# Fitting antibody side chains to a bacterial VOC family protein

The site on this bacterial VOC family protein mixes aromatic and aliphatic side chains with charged ones, largely along β-strands. An antibody Fv must cover the nonpolar surface without stranding the charges away from water or a partner. The structures and all effects on binding described here come from computation rather than experiment.

Target: MSDGIGFIGFRTDRFDSMVRLFRDLIGLEVIRETAGATWFRLGTDAELHVYADADPDHAFFTTGPVVGLRVDDVDATRARLEADGLEMLTAIERSATAAWCHFRGPDGTVLEIIGPARR

Starting Fv: VH: QVQLQQSGPRLVRPSQTLSLTCAISGDSITKSFVEWSWIRQSPSRGLEWLGRTYPRSSGDNKYAVSVESRITVNPDTSRNQFTLQLNSVTPEDTALYYCARDDFGHSYADDDLYWGQGTLVTVSS VL: QSALTQPASVSGSPGQSITISCTGTSSDVGYYSSVHWYQQHPDKAPKVLLYEVSKRPSGVSSRFSGSKSGNTASLTISGLQAEDQADYHCQSYAKNNKWVFGGGTKLTVL

Co-folded model of the target and the binder:
């Protein structure tokens, strides 16, 4: 079971060049791609995503690479972050088995927490 | 939990249009990084991907070359469903048709790839 | 276009291990790490057996394992049981965000 980093996300105005860097020069395996986004496998349990800057869903990725940290309970962790006065950037988003959300750290860095879909 | 419910006629005459609907519950058709596909299965050709819609703001559709001149996959966001239309059908289009959901936002789960129950469509006079 | 290549049939006796191959190209199986396997019993819809090459859904036995090397993905069934008799399909993603399936493999348990 992997702890730590579950996600690293890049927003870039140099989309094709960044994808080429990761795919061709570094040699990461592509999981999927769609218009304006490419997902790379990063070890067993993590992903590296590249988003074009035109992607409205990630327009708030403004402080460099966004690190998604694994937590056991996304709902509880989000509540603690919010109670501490940190700026929450999204609601909790869910797939069938995962939950995640984005927030700003104390220095303004955009971050993610990610974990199981359970409350 | 996500469910896909298929509906549509089971008998279609040659040269007509085959039209099937996939209704979605427990999820939104406009969810980011979710693609909605149609697949069919026949004894002679096995499983065959036909096409998909990606109804994010741009409405991005892709189709298999074998059917691209005859197929349309349309999202209907107001009814939370998507349709297959296959024009000018022949008996070779007789198959079991499936709709499918492919969620690849964060890949943590076994049910991020989910299929409908299937609809057997016969093309016969 | 080109279906992924699977053997048409394989057979084994209870307790044995068998492997089913799925060979594509550098533009599909060799390109994407998202190769899936489906199990299909007669008169039933295909059911996801393995996803992303080697990941098992909840409720799928650890007797099913997957791997990939180059342009070939492999499904291995160890400790073969009668209920494993089914059709097995592989699927990869392909260029231009499309899907491609293998031709299917009929497994017979002797």
């Amino acid at each position: 079971m992997s702890d730590g980093i579950g996600f690293i996300g890049f927003r870039t105005d140099r989309f094709d060049s960044m994808v080429r860097l990761f795919r061709d020069l570094i040699g990461l395996e592509v999981i999927r791609e769609t218009a304006g986004a490419t997902w790379f496998r990063l070890g067993t349990d993590a992903e590296l995503h590249v988003y074009a800057d035109a992607d409205p869903d990630h327009a708030f990725f403004t402080t460099g690479p966004v690190v998604g940290l694994r937590v056991d309970d996304v709902d509880a962790t989000r509540a603690r972050l919010e109670a501490d006065g940190l700026e929450m950037l999204t609601a909790i988003e869910r797939s069938a088995t995962a939950a995640w959300c984005h927030f700003r750290g104390p220095d303004g860095t955009v971050l993610e927490i990610i974990g199981p879909a359970r409350r | 939990q996500v469910q896909l419910q298929q509906s549509g006629p089971r008998l279609v005459r040659p040269s007509q249009t085959l039209s099937l609907t996939c209704a979605i519950s427990g999820d939104s058709i406009t969810k980011s990084f979710v693609e909605w596909s149609w697949i069919r299965q026949s004894p002679s050709r096995g499983l065959e991907w036909l096409g998909r819609t990606y109804p994010r703001s741009s409405g991005d559709n892709k189709y298999a070359v074998s059917v691209e001149s005859r197929i349309t996959v349309n999202p209907d966001t107001s009814r939370n469903q998507f349709t297959l239309q296959l024009n000018s059908v022949t008996p070779e289009d007789t198959a079991l048709y499936y709709c499918a959901r492919d969620d690849f936002g964060h890949s943590y789960a076994d049910d991020d790839l989910y299929w409908g129950q299937g609809t057997l469509v016969t093309v016969s006079s | 276009q080109s279906a992924l290549t699977q053997p048409a049939s394989v057979s084994g006796s209870p307790g044995q291990s068998i492997t089913i191959s799925c060979t594509g190209t550098s533009s599909d199986v060799g390109y994407y790490s998202s190769v899936h396997w489906y199990q299909q019993h007669p008169d039933k819809a295909p059911k996801v057996l393995l996803y992303e090459v080697s990941k098992r859904p909840s409720g799928v036995s650890s007797r099913f394992s997957g791997s990939k090397s180059g342009n070939t993905a492999s499904l291995t069934i160890s400790g073969l049981q009668a209920e494993d008799q089914a059709d097995y399909h592989c699927q990869s993603y392909a260029k231009n965000n499309k899907w491609v399936f293998g031709g299917g493999t009929k497994l017979t348990v002797l």

Numbering runs sequentially along each chain, not by an antibody convention. Each variant is made from and compared with the parent, the best design so far.

## 1. Heavy-chain Ser32His

Computed binding goes down with Ser32His in CDR-H1. The serine hydrogen-bonds to target Asp57, and the bulkier histidine may be unable to do so, although its position is uncertain.

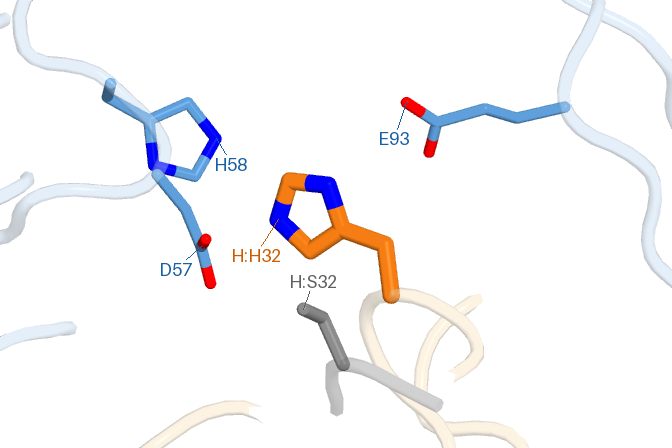
Heavy-chain Ser32His, with the old side chain gray, the new one orange, and target Asp57, His58 and Glu93 blue. The close-ups each come from a single predicted structure, whose polar contacts are dashed; some don't hold up in repeat predictions, and the text doesn't count them.

## 2. Light-chain Tyr32Leu

Tyr32Leu in CDR-L1 is predicted to be damaging. Tyrosine rests against target Val30 and Glu33 and hydrogen-bonds to the latter. Leucine is not reliably placed, but its lack of a polar group may contribute to the loss.

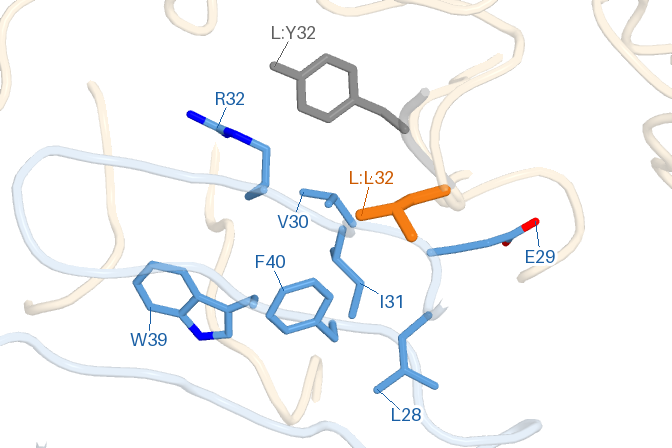
Light-chain Tyr32Leu, overlaid on the parent's pose, near target Val30, Ile31 and Arg32.

## 3. Heavy-chain Asp60Asn and Tyr108Asp

This variant is predicted to bind worse. Asp60 in CDR-H2 only grazes target Ala35, whereas Tyr108 in CDR-H3 hydrogen-bonds to target Arg70 and packs against it, Ala98 and Ile114. Losing the ring is a plausible cause, but the substitutions are not separated and their geometry is unresolved.

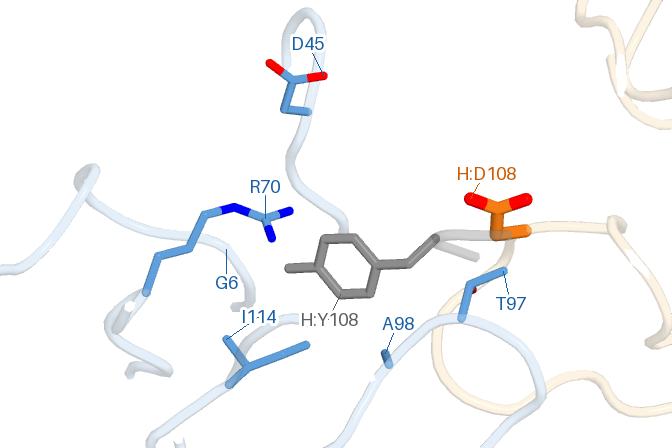
Heavy-chain Tyr108Asp near target Arg70, Ala98 and Ile114.

## 4. Heavy-chain Tyr108Leu and Asp111Ser, light-chain Tyr32Arg

Together, these substitutions send computed binding down. They remove the tyrosines lying against target Arg70 and Val30, along with an aspartate that brushes target Ala96. With no dependable model of the replacements, the cost cannot be apportioned.

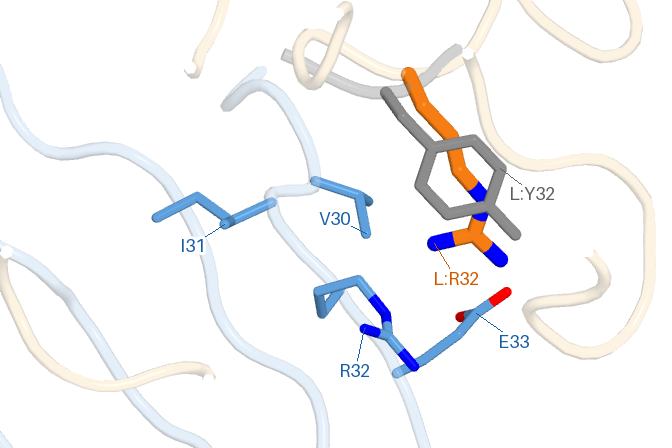
Light-chain Tyr32Arg, overlaid on the parent's pose, near target Val30 and Glu33.

## 5. Heavy-chain Tyr54Ala

Tyr54Ala in CDR-H2 is predicted to be tolerated. Neither residue keeps a steady contact with the target, which probably explains why the ring is dispensable here. Without a gain, the parent stays.

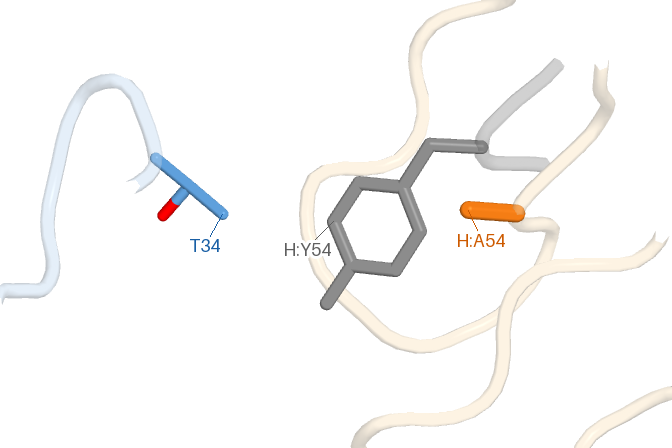
Heavy-chain Tyr54Ala near target Thr34.

## 6. Heavy-chain Ser107Ala, light-chain Tyr31Arg and Tyr32Gln

Computed binding is essentially unchanged, and the trio is not kept. Ser107 scarcely reaches target Glu47, but Tyr31 hydrogen-bonds to target Arg23, Tyr32 to target Glu33, and both cover target Val30. The new arrangement is uncertain, so contacts do not explain the tolerance. Neither tyrosine appears strictly required.

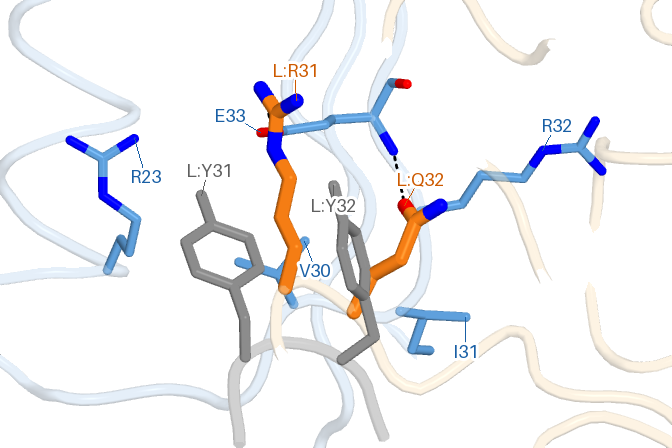
Light-chain Tyr31Arg and Tyr32Gln near target Arg23, Val30 and Glu33.

## 7. Light-chain Ser33Arg and Val53Ala

The pair is predicted to be damaging. Ser33 in CDR-L1 touches target Glu29, hydrogen-bonds to target Arg41, and pairs backbone to backbone with target Val30. Val53 in CDR-L2 has no lasting target contact. Arginine might crowd this close approach or repel Arg41, though neither replacement can be placed with confidence.

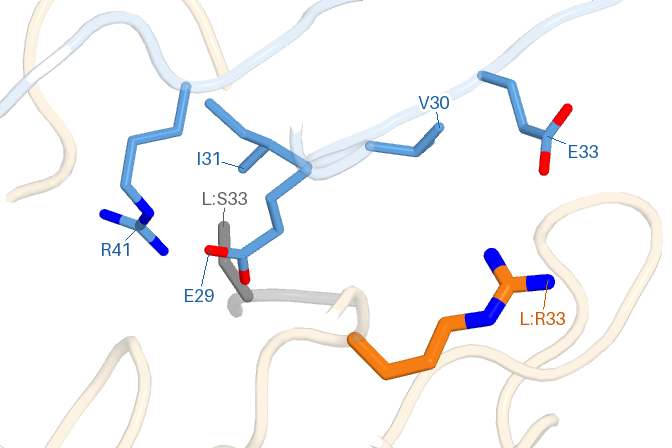
Light-chain Ser33Arg near target Glu29, Val30 and Arg41.

## 8. Light-chain Tyr31His and Ser33Tyr

With both CDR-L1 substitutions, the Fv is predicted to bind worse. Histidine may lose the hold on target Arg23, while a large ring at position 33 may disturb backbone pairing with target Val30. The structure is too uncertain to distinguish these possibilities.

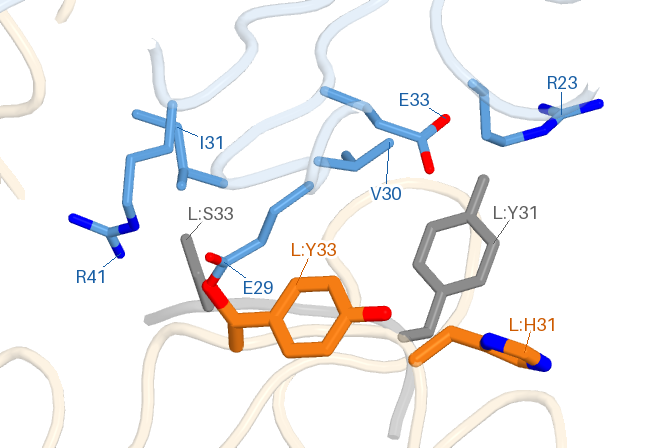
Light-chain Tyr31His and Ser33Tyr near target Arg23, Val30 and Arg41.

## 9. Light-chain Ser33Asn

Ser33Asn alone brings computed binding down. Asparagine is polar, like the serine that bonds to target Arg41, but larger. Its contacts are unresolved, yet the result suggests limited room beside the target backbone.

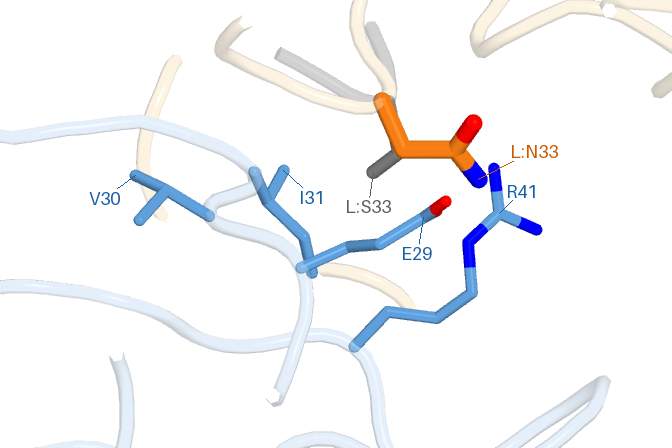
Light-chain Ser33Asn, overlaid on the parent's pose, near target Val30 and Arg41.

## 10. Light-chain Ser33Ala

Ser33Ala is predicted to be advantageous, and this variant becomes the parent. Alanine gives up the hydrogen bond to target Arg41, keeps the backbone bond to target Val30, and packs against target Ile31 as well as Glu29. Elsewhere, heavy-chain Phe33 gains contact with target Ala37.

Small size seems to matter more here than polarity. A hydroxyl must shed water to enter an interface, and its new hydrogen bond does not always repay that cost.

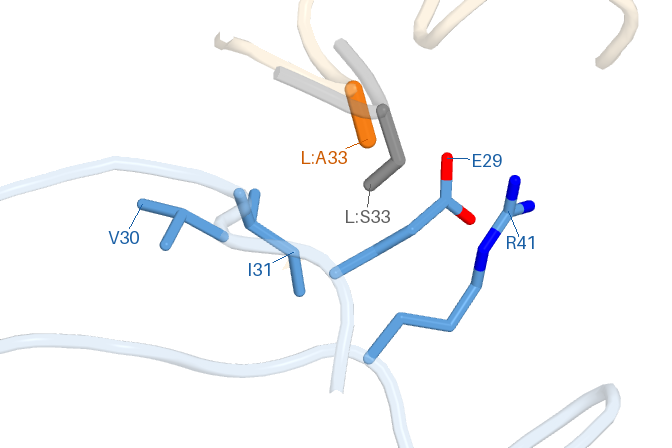
Light-chain Ser33Ala near target Glu29, Val30, Ile31 and Arg41.

## 11. Heavy-chain Phe104Tyr, light-chain Lys55His

Computed binding goes down sharply for this pair. Phe104 in CDR-H3 nestles against target Arg32 and Trp39, while Lys55 in CDR-L2 only skims target Arg41 and Thr44. An added hydroxyl may fit poorly at the packed ring, but without a reliable structure or separate variants this remains conjecture.

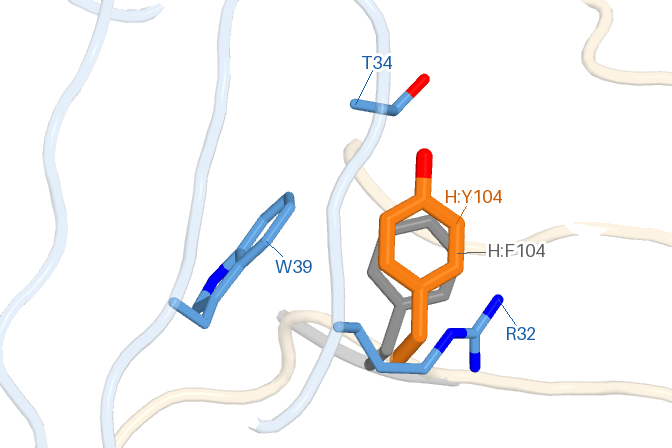
Heavy-chain Phe104Tyr, overlaid on the parent's pose, near target Arg32, Thr34 and Trp39.

## 12. Heavy-chain Gly105Ser, His106Arg and Ala109Trp

This CDR-H3 variant is predicted to bind better, and all three substitutions carry forward. Arg106 retains histidine's packing against target Phe7, Trp100 and Ile114, reaches target His49, and forms a salt bridge with target Glu112. Ser105 keeps the backbone hydrogen bond to target Trp39 and adds contact with Trp100. Trp109 preserves the backbone bond to target Thr97. Contacts elsewhere shift: for example, light-chain Glu52 meets target Ile31, while light-chain Tyr31 loses a hydrogen bond to target Glu33.

Arginine plausibly suits this patch because its long stem covers nonpolar surface while its tip meets a carboxylate. The gain, however, belongs to the combination.

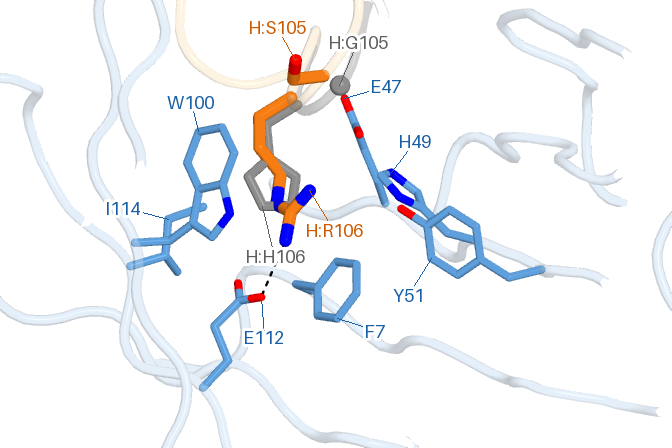
Heavy-chain Gly105Ser and His106Arg near target Phe7, His49, Trp100 and Glu112.

## 13. Light-chain Lys95Arg

Lys95Arg in CDR-L3 leaves computed binding about level and is not adopted. Arginine turns a marginal contact with target Glu33 into a salt bridge, but competition from water may leave little net benefit.

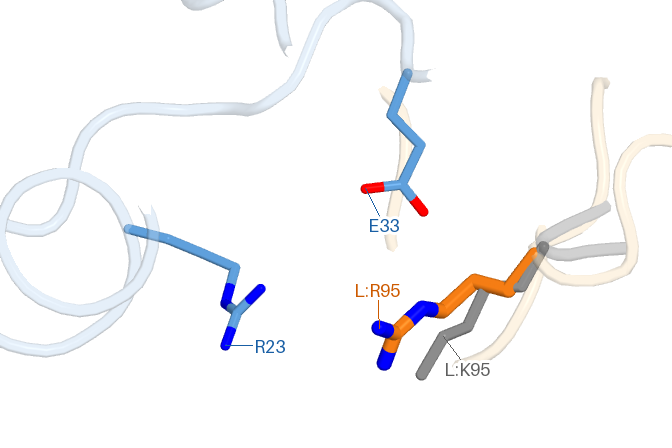
Light-chain Lys95Arg near target Arg23 and Glu33.

## 14. Heavy-chain Arg106His and Tyr108Phe

The combination is predicted to be damaging. His106 loses the salt bridge to target Glu112 and the contact with target His49. Phe108 cannot hydrogen-bond to target Arg70 but still lies against it, adding target Gly6, Glu47 and Ile114. Heavy-chain Trp109 trades its backbone bond to target Thr97 for packing. The lost polar interactions apparently outweigh the added packing.

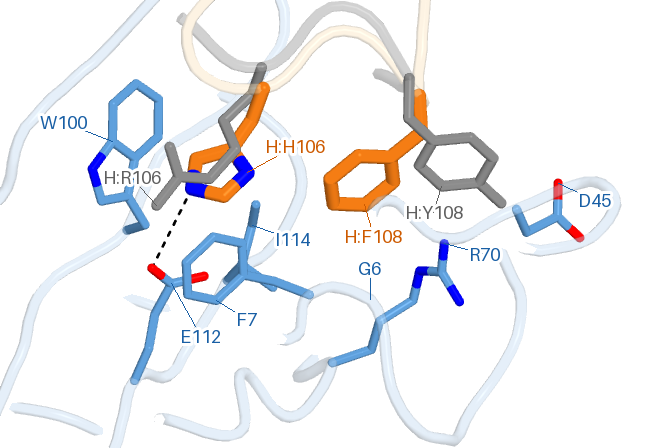
Heavy-chain Arg106His and Tyr108Phe near target Arg70, Trp100, Glu112 and Ile114.

## 15. Heavy-chain Tyr108Phe, light-chain Lys95Arg

These substitutions are predicted to be tolerated, leaving the parent in place. Phe108 exchanges the hydrogen bond for broader packing, over target Asp45, Arg70 and Ile114. Arg95 pairs with target Glu33 but approaches the like charge of target Arg23. Since Lys95Arg alone changes little, Tyr108Phe is probably near neutral too, which points to Arg106His as the liability in variant 14.

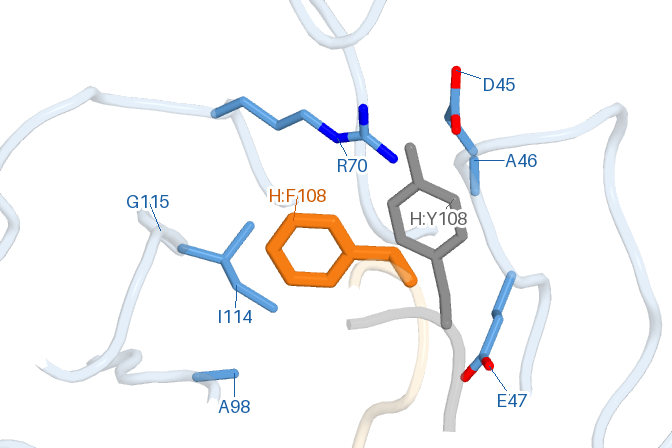
Heavy-chain Tyr108Phe near target Asp45, Arg70 and Ile114.

## 16. Heavy-chain Asp103Ile

With Asp103Ile in CDR-H3, the Fv is predicted to bind far worse. Contact with target Ser95 gives way to a backbone hydrogen bond with target Arg32. Along the heavy chain, Phe104 loses its backbone bond to target Trp39, Ser105 leaves target Trp100, and Arg106 leaves target Ile114. These losses suggest that aspartate supports a loop shape that the β-branched isoleucine disturbs.

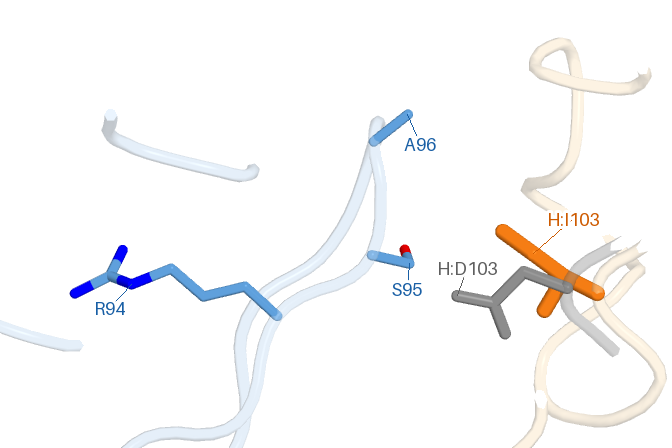
Heavy-chain Asp103Ile near target Arg94, Ser95 and Ala96.

## 17. Heavy-chain Tyr108Phe and Asp111Pro

Computed binding goes up, and both substitutions are kept. Phe108 forgoes the hydrogen bond and spreads over target Gly6, Asp45, Glu47, Arg70 and Ile114. Pro111, like the aspartate, hardly meets the target. Heavy-chain Trp109 rearranges its hydrogen bonding to target Thr97 and reaches target Pro116, while heavy-chain Tyr54 settles against target Thr34.

Comparison with variant 15 suggests that proline contributes, perhaps by stiffening CDR-H3, although it is never tested alone.

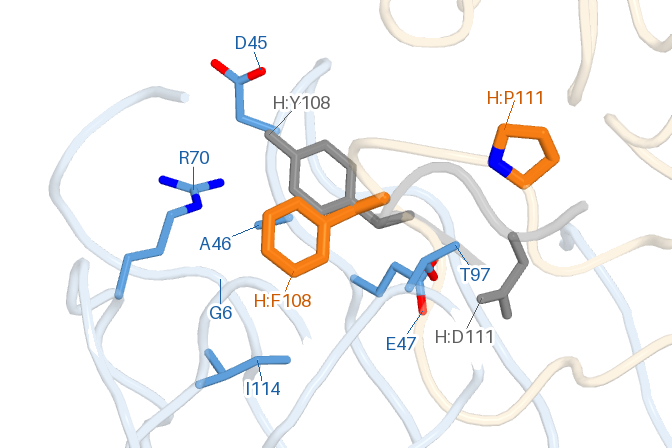
Heavy-chain Tyr108Phe and Asp111Pro near target Asp45, Arg70, Thr97 and Ile114.

## What the target asks of a binder

Variant 17 is the best design overall and is predicted to bind far better than the starting Fv, with a confidently modelled interface. It carries light-chain Ser33Ala and heavy-chain Gly105Ser, His106Arg, Tyr108Phe, Ala109Trp and Asp111Pro.

Final Fv: VH: QVQLQQSGPRLVRPSQTLSLTCAISGDSITKSFVEWSWIRQSPSRGLEWLGRTYPRSSGDNKYAVSVESRITVNPDTSRNQFTLQLNSVTPEDTALYYCARDDFSRSFWDPDLYWGQGTLVTVSS VL: QSALTQPASVSGSPGQSITISCTGTSSDVGYYASVHWYQQHPDKAPKVLLYEVSKRPSGVSSRFSGSKSGNTASLTISGLQAEDQADYHCQSYAKNNKWVFGGGTKLTVL

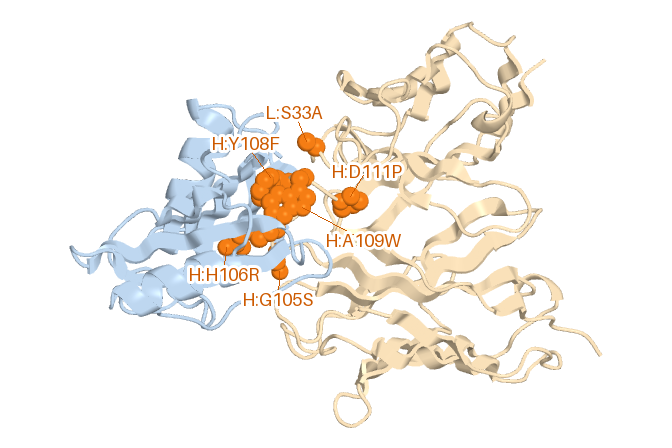
The final complex, with the target pale blue, the binder pale orange, and side chains that differ from the start as orange spheres.

The predictions favor a heavy-chain CDR-H3 that combines broad packing with matched charges: Phe104 against target Arg32 and Trp39, Arg106 reaching past aromatic rings to target Glu112, and an aromatic residue at 108 against target Arg70. Heavy-chain Ser105, Trp109 and Pro111 are favored within their combinations. Salt bridges from heavy-chain Glu35 and Asp102 to target Arg32, and from heavy-chain Arg56 to target Asp57, appear in both the starting and final designs but are untested. On the light chain, the preference is for a small, nonpolar residue at 33, where the backbone pairs with target Val30.

The predictions argue against enlarging light-chain position 33, placing leucine at light-chain 32, or introducing heavy-chain His32 or, especially, Ile103. Less directly, they caution against adding a hydroxyl to heavy-chain Phe104 or removing the ring at heavy-chain 108.